Biochemist: How does a binder grip a helical surface where small hydrophobic patches lie among glutamines and charged side chains? The target is a DUF1090 domain-containing protein from Enterobacterales: MLFTTTFILLLSMQSHAAVSADCTAKKQEIESQIAYAQKHHNTHQIAGLQKALSEIETHCTDPKLLKQRQIKIAEKQQKVAGAEVELAQAKETGNLKKMARKQTKLDRSREELLEAQKALLP

The starting minibinder, our first template, has 88 residues: SLALFMAKLFRAYIGADMVFVQQLIDILLDSEPEAVEKLRKQYAKLKKNYNLVSEKIRKGDVNTGIPEIKRKVARRMQSVKDILKALQ

Folding the sequences together gives this model.
């Protein structure tokens, strides 16, 4: 019952870690440029660089945020799996109203998973 | 039989819970060693529950004991949820 080879998602997360490292490098470069602009008293350049830094902090994935998003995706995957089991159980009862409710729950769980996956992609 | 089918579905459910806990371990491995250790204990308990259901399926003994195993799995997953809440 080992699915380590089926954890392709974990291999995909290696590329997300590379994205986080790239964002860190970009942030450090801008911070270095701010230090240079401060040393030369270029207040207009400082303001522009501070805005660029703020935009990077807003749009780049940092490691803590990435972990939070990964946990959320895992939670949504578990919810989908649970809803699949519930629907399968309802189908065995033949109760059409219960089946419809469980199908609706499964559909919503799948939508929530898709939304969580979109939030992971920059 | 229906009972056999339901036991196999429940085993699949435990398997999905184990995948989830393993994913949490992998995500948290480098930053939360205490949480990872607690999650590994829960994974081991879930694996025992999985194996118990597998043995019942193999023996055809699927009409008794499943509700008790379900309660144990629910307690394991509540513990996992509590571990995650403590990180927030």

Structural biologist: It lies along that surface mainly through its first helix. All the structures and binding outcomes here come from computation, and none is measured.

Biochemist: How does A12→I affect binding?

Structural biologist: Very negatively, the prediction says. Binder A12 has no steady target contact, and with isoleucine the binder cannot be placed reliably. The contacts don't explain why.

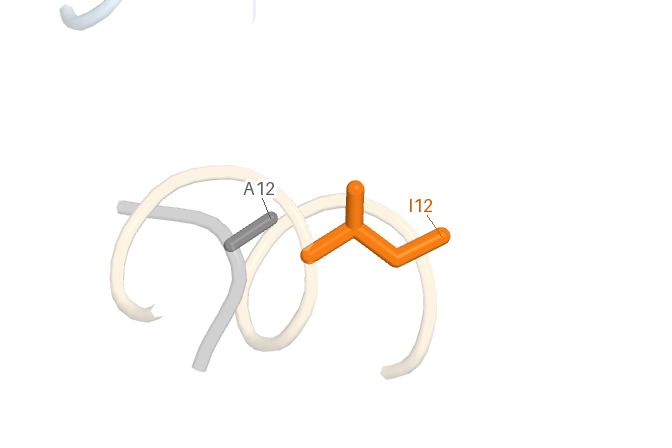
A12→I on the earlier pose, old side chain gray and new orange; target residues, blue elsewhere, are too distant to appear. In every panel, a dashed line is a polar contact in that particular model; a bond that most other predictions lack is treated as absent in the text.

Biochemist: Would I27→A with L28→V be preferred over the template?

Structural biologist: No, the template is predicted to bind better. Binder I27 rests against target K67, Q70 and I71, which alanine hardly reaches. Position 28 grazes target I71 either way, and the pose shifts. Lost packing is plausible, though the substitutions aren't separated.

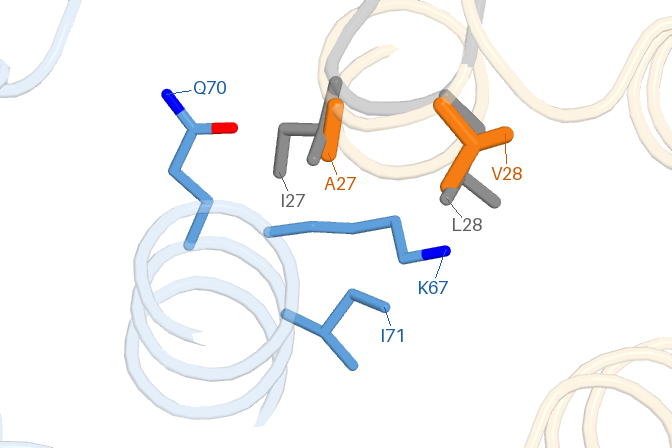
I27→A and L28→V beside target K67, Q70 and I71.

Biochemist: Suppose F20→V and D26→N were present. Would this be a poorer binder?

Structural biologist: No, it is modelled as about equal. Valine keeps target A74 and Q78 but loses E75, while position 26 stays unengaged. As the pose shifts, binder Q23 loses its contacts and Y13 and L24 gain some, perhaps compensating.

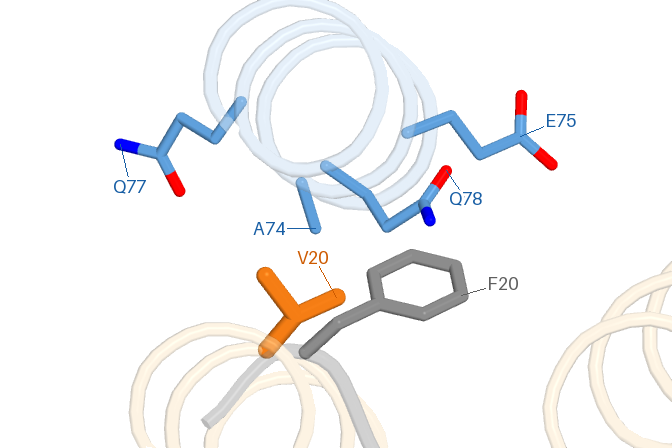
F20→V with target A74, E75, Q77 and Q78.

Biochemist: Does the L2→S mutant lose affinity?

Structural biologist: No, it gains predicted affinity and becomes the template. Leucine leans on target E92, whereas serine only brushes it. A small polar group may suit that carboxylate's surroundings better than a hydrocarbon.

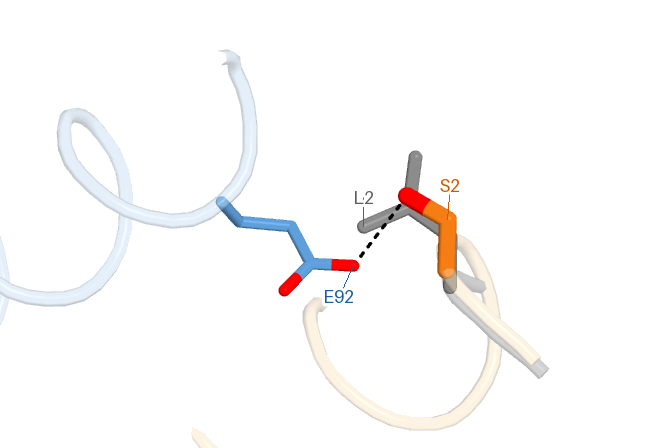
L2→S near target E92.

Biochemist: Is M18→Q with F20→Y a gain-of-affinity pair?

Structural biologist: No, computed affinity falls sharply. Binder F20 normally covers target A74, E75 and Q78, while M18 has no steady partner. The mutant has no dependable pose to show which substitution matters.

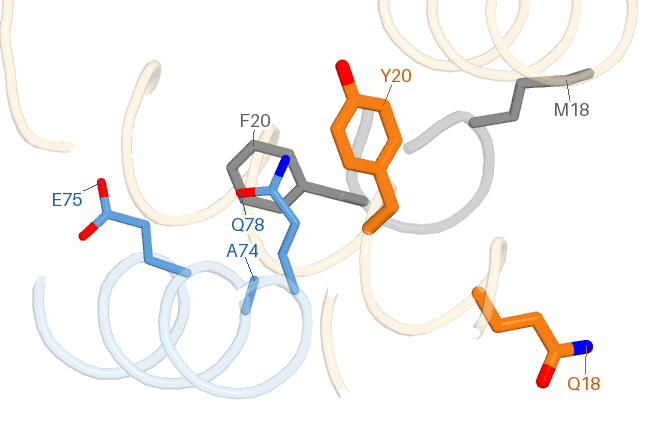
M18→Q and F20→Y on the earlier pose, with target A74, E75 and Q78.

Biochemist: How does binding respond to F20→Y with I27→P?

Structural biologist: Very badly in the model, which finds no convincing arrangement. Both original residues pack against the target. Proline lacks the backbone NH needed for helical hydrogen bonding, so it may distort the binder's first helix.

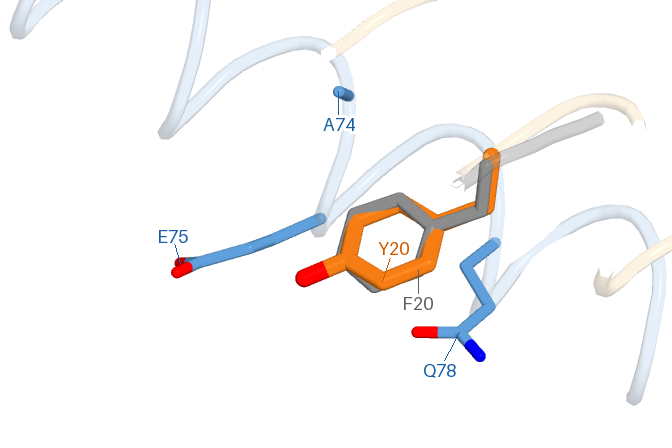
F20→Y beside target A74, E75 and Q78.

Biochemist: Would Q23→F be preferred over the template?

Structural biologist: No, the template is expected to bind far better. Binder Q23 touches target A74 and hydrogen-bonds to Q77. Phenylalanine keeps A74 and reaches target S12 and H16, but forfeits that bond, and binder L9 loses target Q89. The new packing apparently cannot compensate.

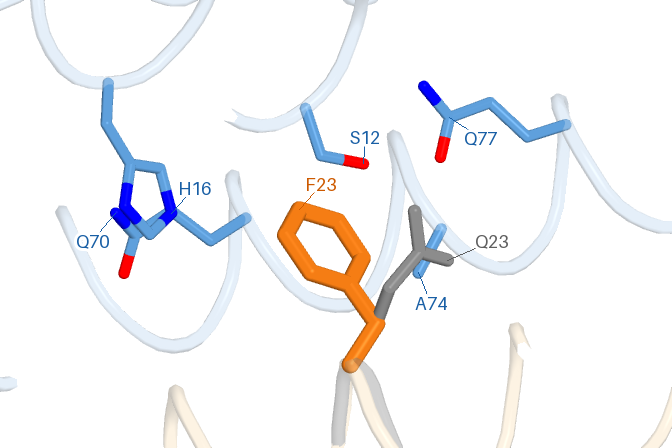
Q23→F among target S12, H16, Q70, A74 and Q77.

Biochemist: Suppose the binder carried F20→V and I27→M. Would it be poorer?

Structural biologist: Yes, much poorer by prediction, with its placement uncertain. Valine at 20 is tolerated in the earlier pairing, so flexible methionine may fit target K67, Q70 and I71 poorly, or altering both packing positions may be too much.

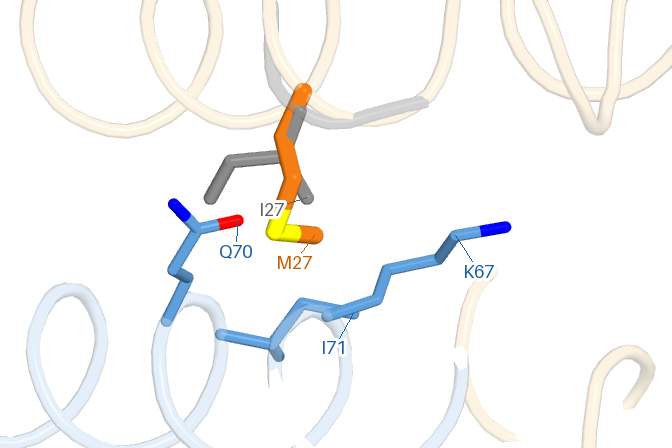
I27→M on the earlier pose, with target K67, Q70 and I71.

Biochemist: Does the mutant with L24→K and I27→V lose affinity?

Structural biologist: Yes, the predicted loss is large, and no reliable pose emerges. Binder L24 and I27 both meet target I71. Adding a charge while shortening its neighbor could undo that hydrophobic cluster.

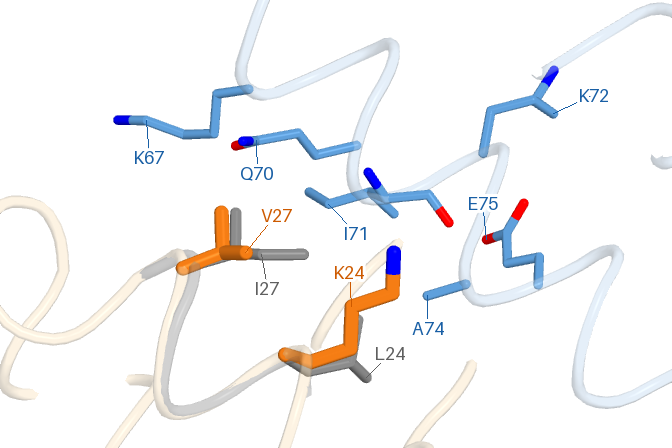
L24→K and I27→V on the earlier pose, around target K67, Q70, I71 and A74.

Biochemist: Is F20→L a gain-of-affinity substitution?

Structural biologist: No, it greatly reduces computed affinity. Leucine meets target A74, E75 and Q78 just as phenylalanine does, so the contacts offer no explanation. Nor does size alone, since the smaller valine is tolerated in one mutant.

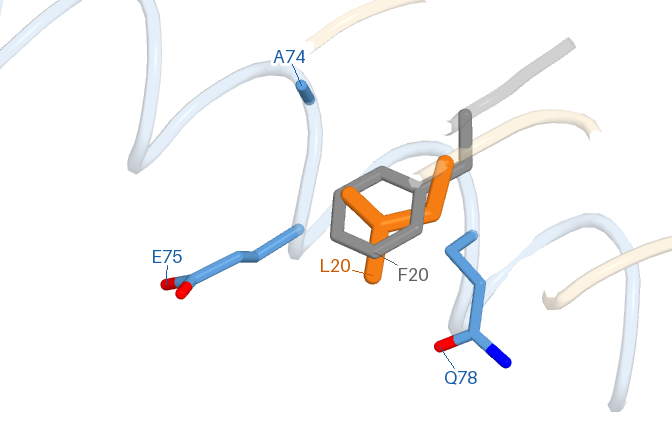
F20→L against target A74, E75 and Q78.

Biochemist: How is binding affected by F20→Y alone?

Structural biologist: Hardly at all in the prediction, so the template stays. Tyrosine keeps an aromatic ring against the same three target residues. That points to M18→Q and I27→P, alone or combined with tyrosine, as the trouble in those earlier pairs.

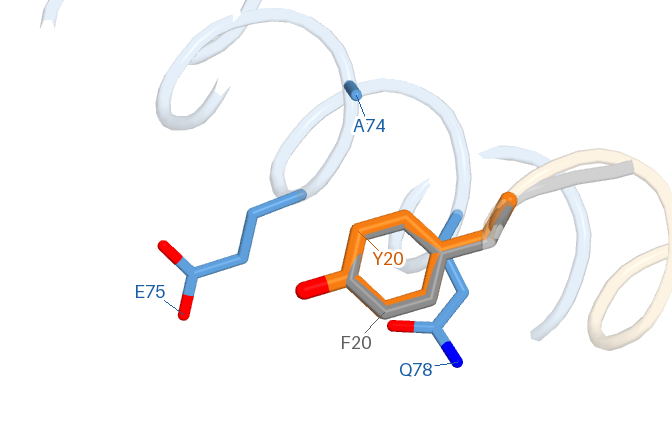
F20→Y against target A74, E75 and Q78.

Biochemist: Would L24→F engage the target better than the template does?

Structural biologist: No, predicted binding strongly favors the template. Leucine fits against target I71, while the mutant has no trustworthy pose. Both side chains are hydrophobic, so shape probably matters here.

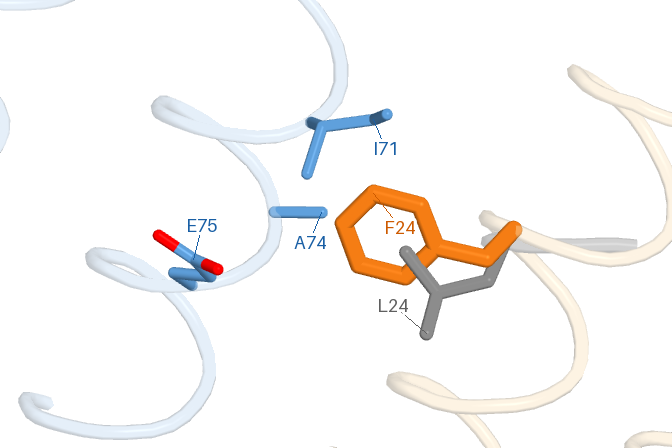
L24→F on the earlier pose, with target I71, A74 and E75.

Biochemist: Suppose Q23→Y were present. Would binding suffer?

Structural biologist: Yes, severely in the model, leaving the arrangement unresolved. Both aromatic replacements now fare poorly, suggesting that a ring, even with a hydroxyl, cannot stand in for the flexible amide bonded to target Q77.

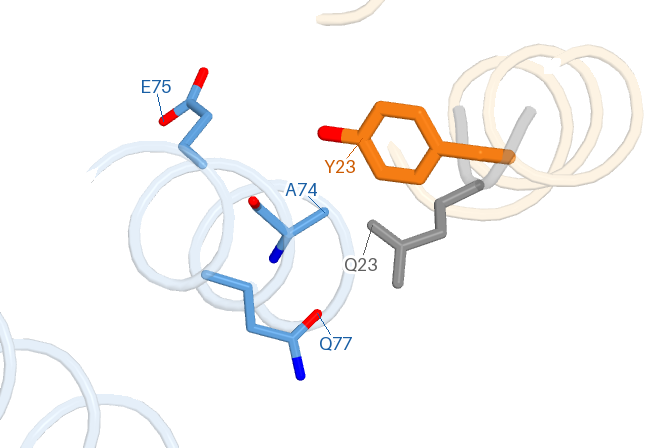
Q23→Y on the earlier pose, with target A74, E75 and Q77.

Biochemist: Does Y13→Q with Q88→N cost affinity?

Structural biologist: No, predicted affinity rises, and both enter the template. Binder Y13 contacts target G82 and V85, and glutamine retains only V85. Binder position 88, in a loop, stays unengaged, while binder E32 gains a salt bridge to target K67. That may help, but neither substitution earns the credit alone.

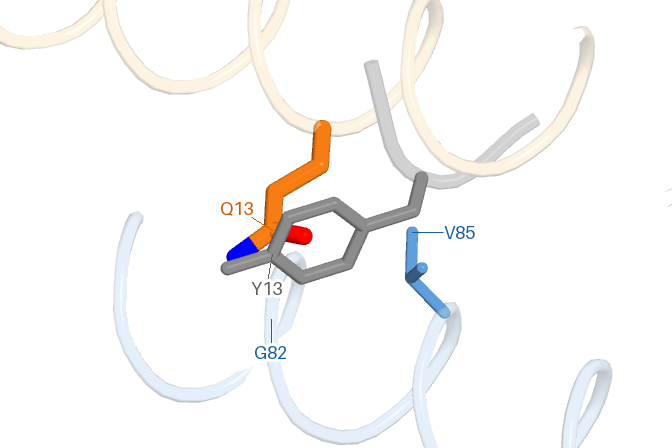
Y13→Q beside target G82 and V85.

Biochemist: Is D26→N a gain-of-affinity substitution?

Structural biologist: No, computed affinity is essentially unchanged, and the template keeps aspartate. Neither side chain contacts the target steadily, so the charge seems to matter little.

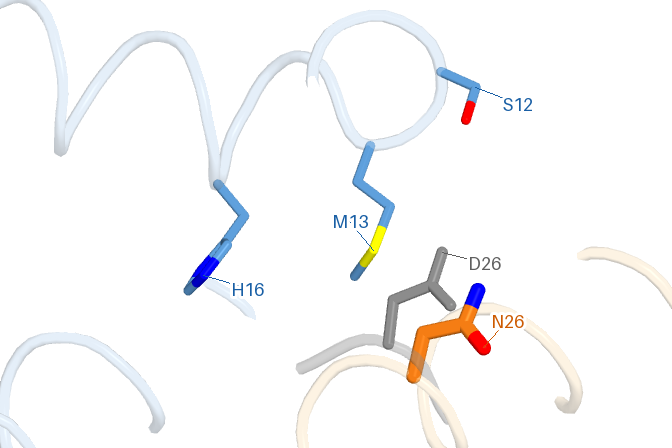
D26→N near target S12, M13 and H16.

Biochemist: What do S2→N and L24→Y do to binding?

Structural biologist: They are predicted to weaken it greatly. In this template, binder S2 hydrogen-bonds to target E92, and asparagine keeps that bond and adds packing. Tyrosine still meets target I71, but the pose shifts. Despite some new contacts, binder F5 loses target E92, and binder L9 trades target A88 and Q89 for V85. As with L24→F, bulk at 24 is a plausible cause.

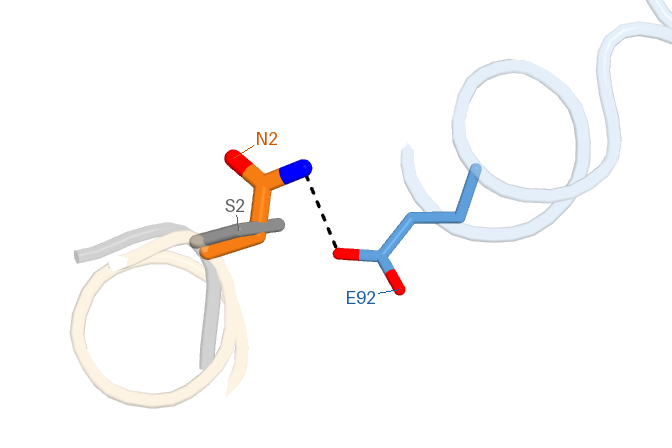
S2→N beside target E92.

Biochemist: Would Q13→Y with D26→N be preferred over the template?

Structural biologist: No, the template binds far better in the model. Position 13 touches target V85 either way, and 26 stays unengaged, so the contacts don't account for it. Since D26→N alone is neutral, the returning tyrosine is the likelier cause.

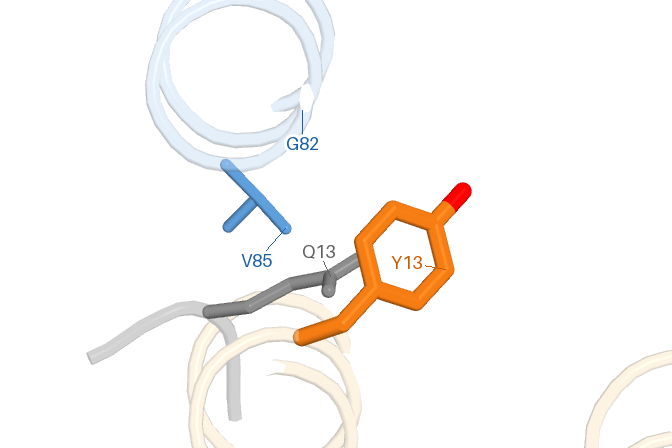
Q13→Y beside target G82 and V85.

Biochemist: Suppose D17→I were present. Would the binder be poorer?

Structural biologist: No, it is expected to bind about as well, and the template stays. Aspartate hydrogen-bonds to target Q78, which isoleucine merely skims. That bond may add little because water competes for the same groups.

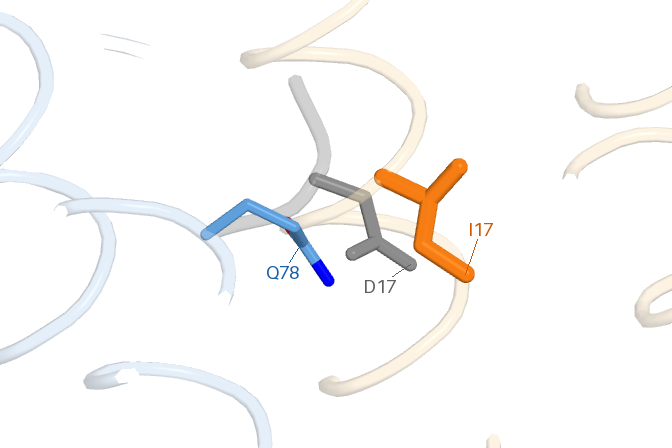
D17→I near target Q78.

Biochemist: Does the mutant with F5→N and A12→I lose affinity?

Structural biologist: No, it gains predicted affinity, and both are kept. Asparagine preserves the packing against target E92 and adds a hydrogen bond, while binder S2 loses its own. Binder I12 reaches target V85, a hydrophobic contact alanine lacks. Either could help, but A12→I alone fares very poorly in the starting binder, so its effect appears to depend on the surrounding sequence.

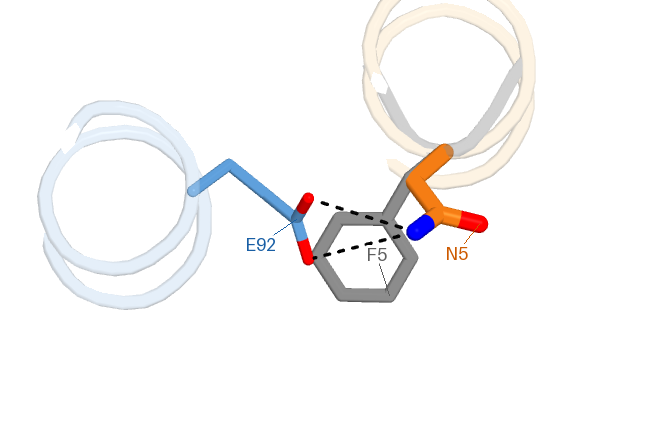
F5→N beside target E92.

Biochemist: Which design is best overall?

Structural biologist: That last mutant, carrying L2→S, F5→N, A12→I, Y13→Q and Q88→N. It has a confidently modelled interface and is predicted to bind far better than the start: SSALNMAKLFRIQIGADMVFVQQLIDILLDSEPEAVEKLRKQYAKLKKNYNLVSEKIRKGDVNTGIPEIKRKVARRMQSVKDILKALN

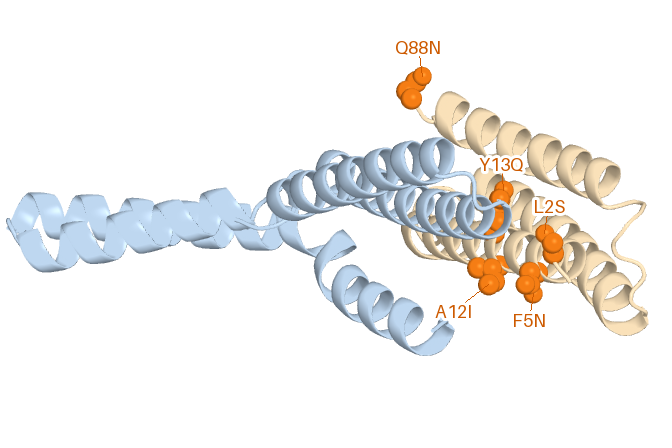
The final complex, target pale blue and binder pale orange, with side chains that differ from the start as orange spheres.

Biochemist: So what does this target want from a binder?

Structural biologist: The predictions favor aliphatic packing around target I71, supplied by binder L24, I27 and, from the third helix, L84. They favor phenylalanine or tyrosine at 20, over target A74, E75 and Q78, and glutamine at 23, bonded to target Q77.

Further along, binder M6 and L9 cover the patch of target A88, Q89 and E92. Small polar residues at 2 and 5 suit target E92, and I12 with Q13 suits target V85, though the gains involving 5, 12 and 13 come in paired substitutions. Binder positions 17 and 26 tolerate the single replacements tried.

The predictions disfavor aromatics at 23 or 24, leucine at 20, and isoleucine at 12 without the accompanying changes. On the less certain evidence of double mutants, they also argue against tyrosine at 13, glutamine at 18, lysine at 24 and replacing I27.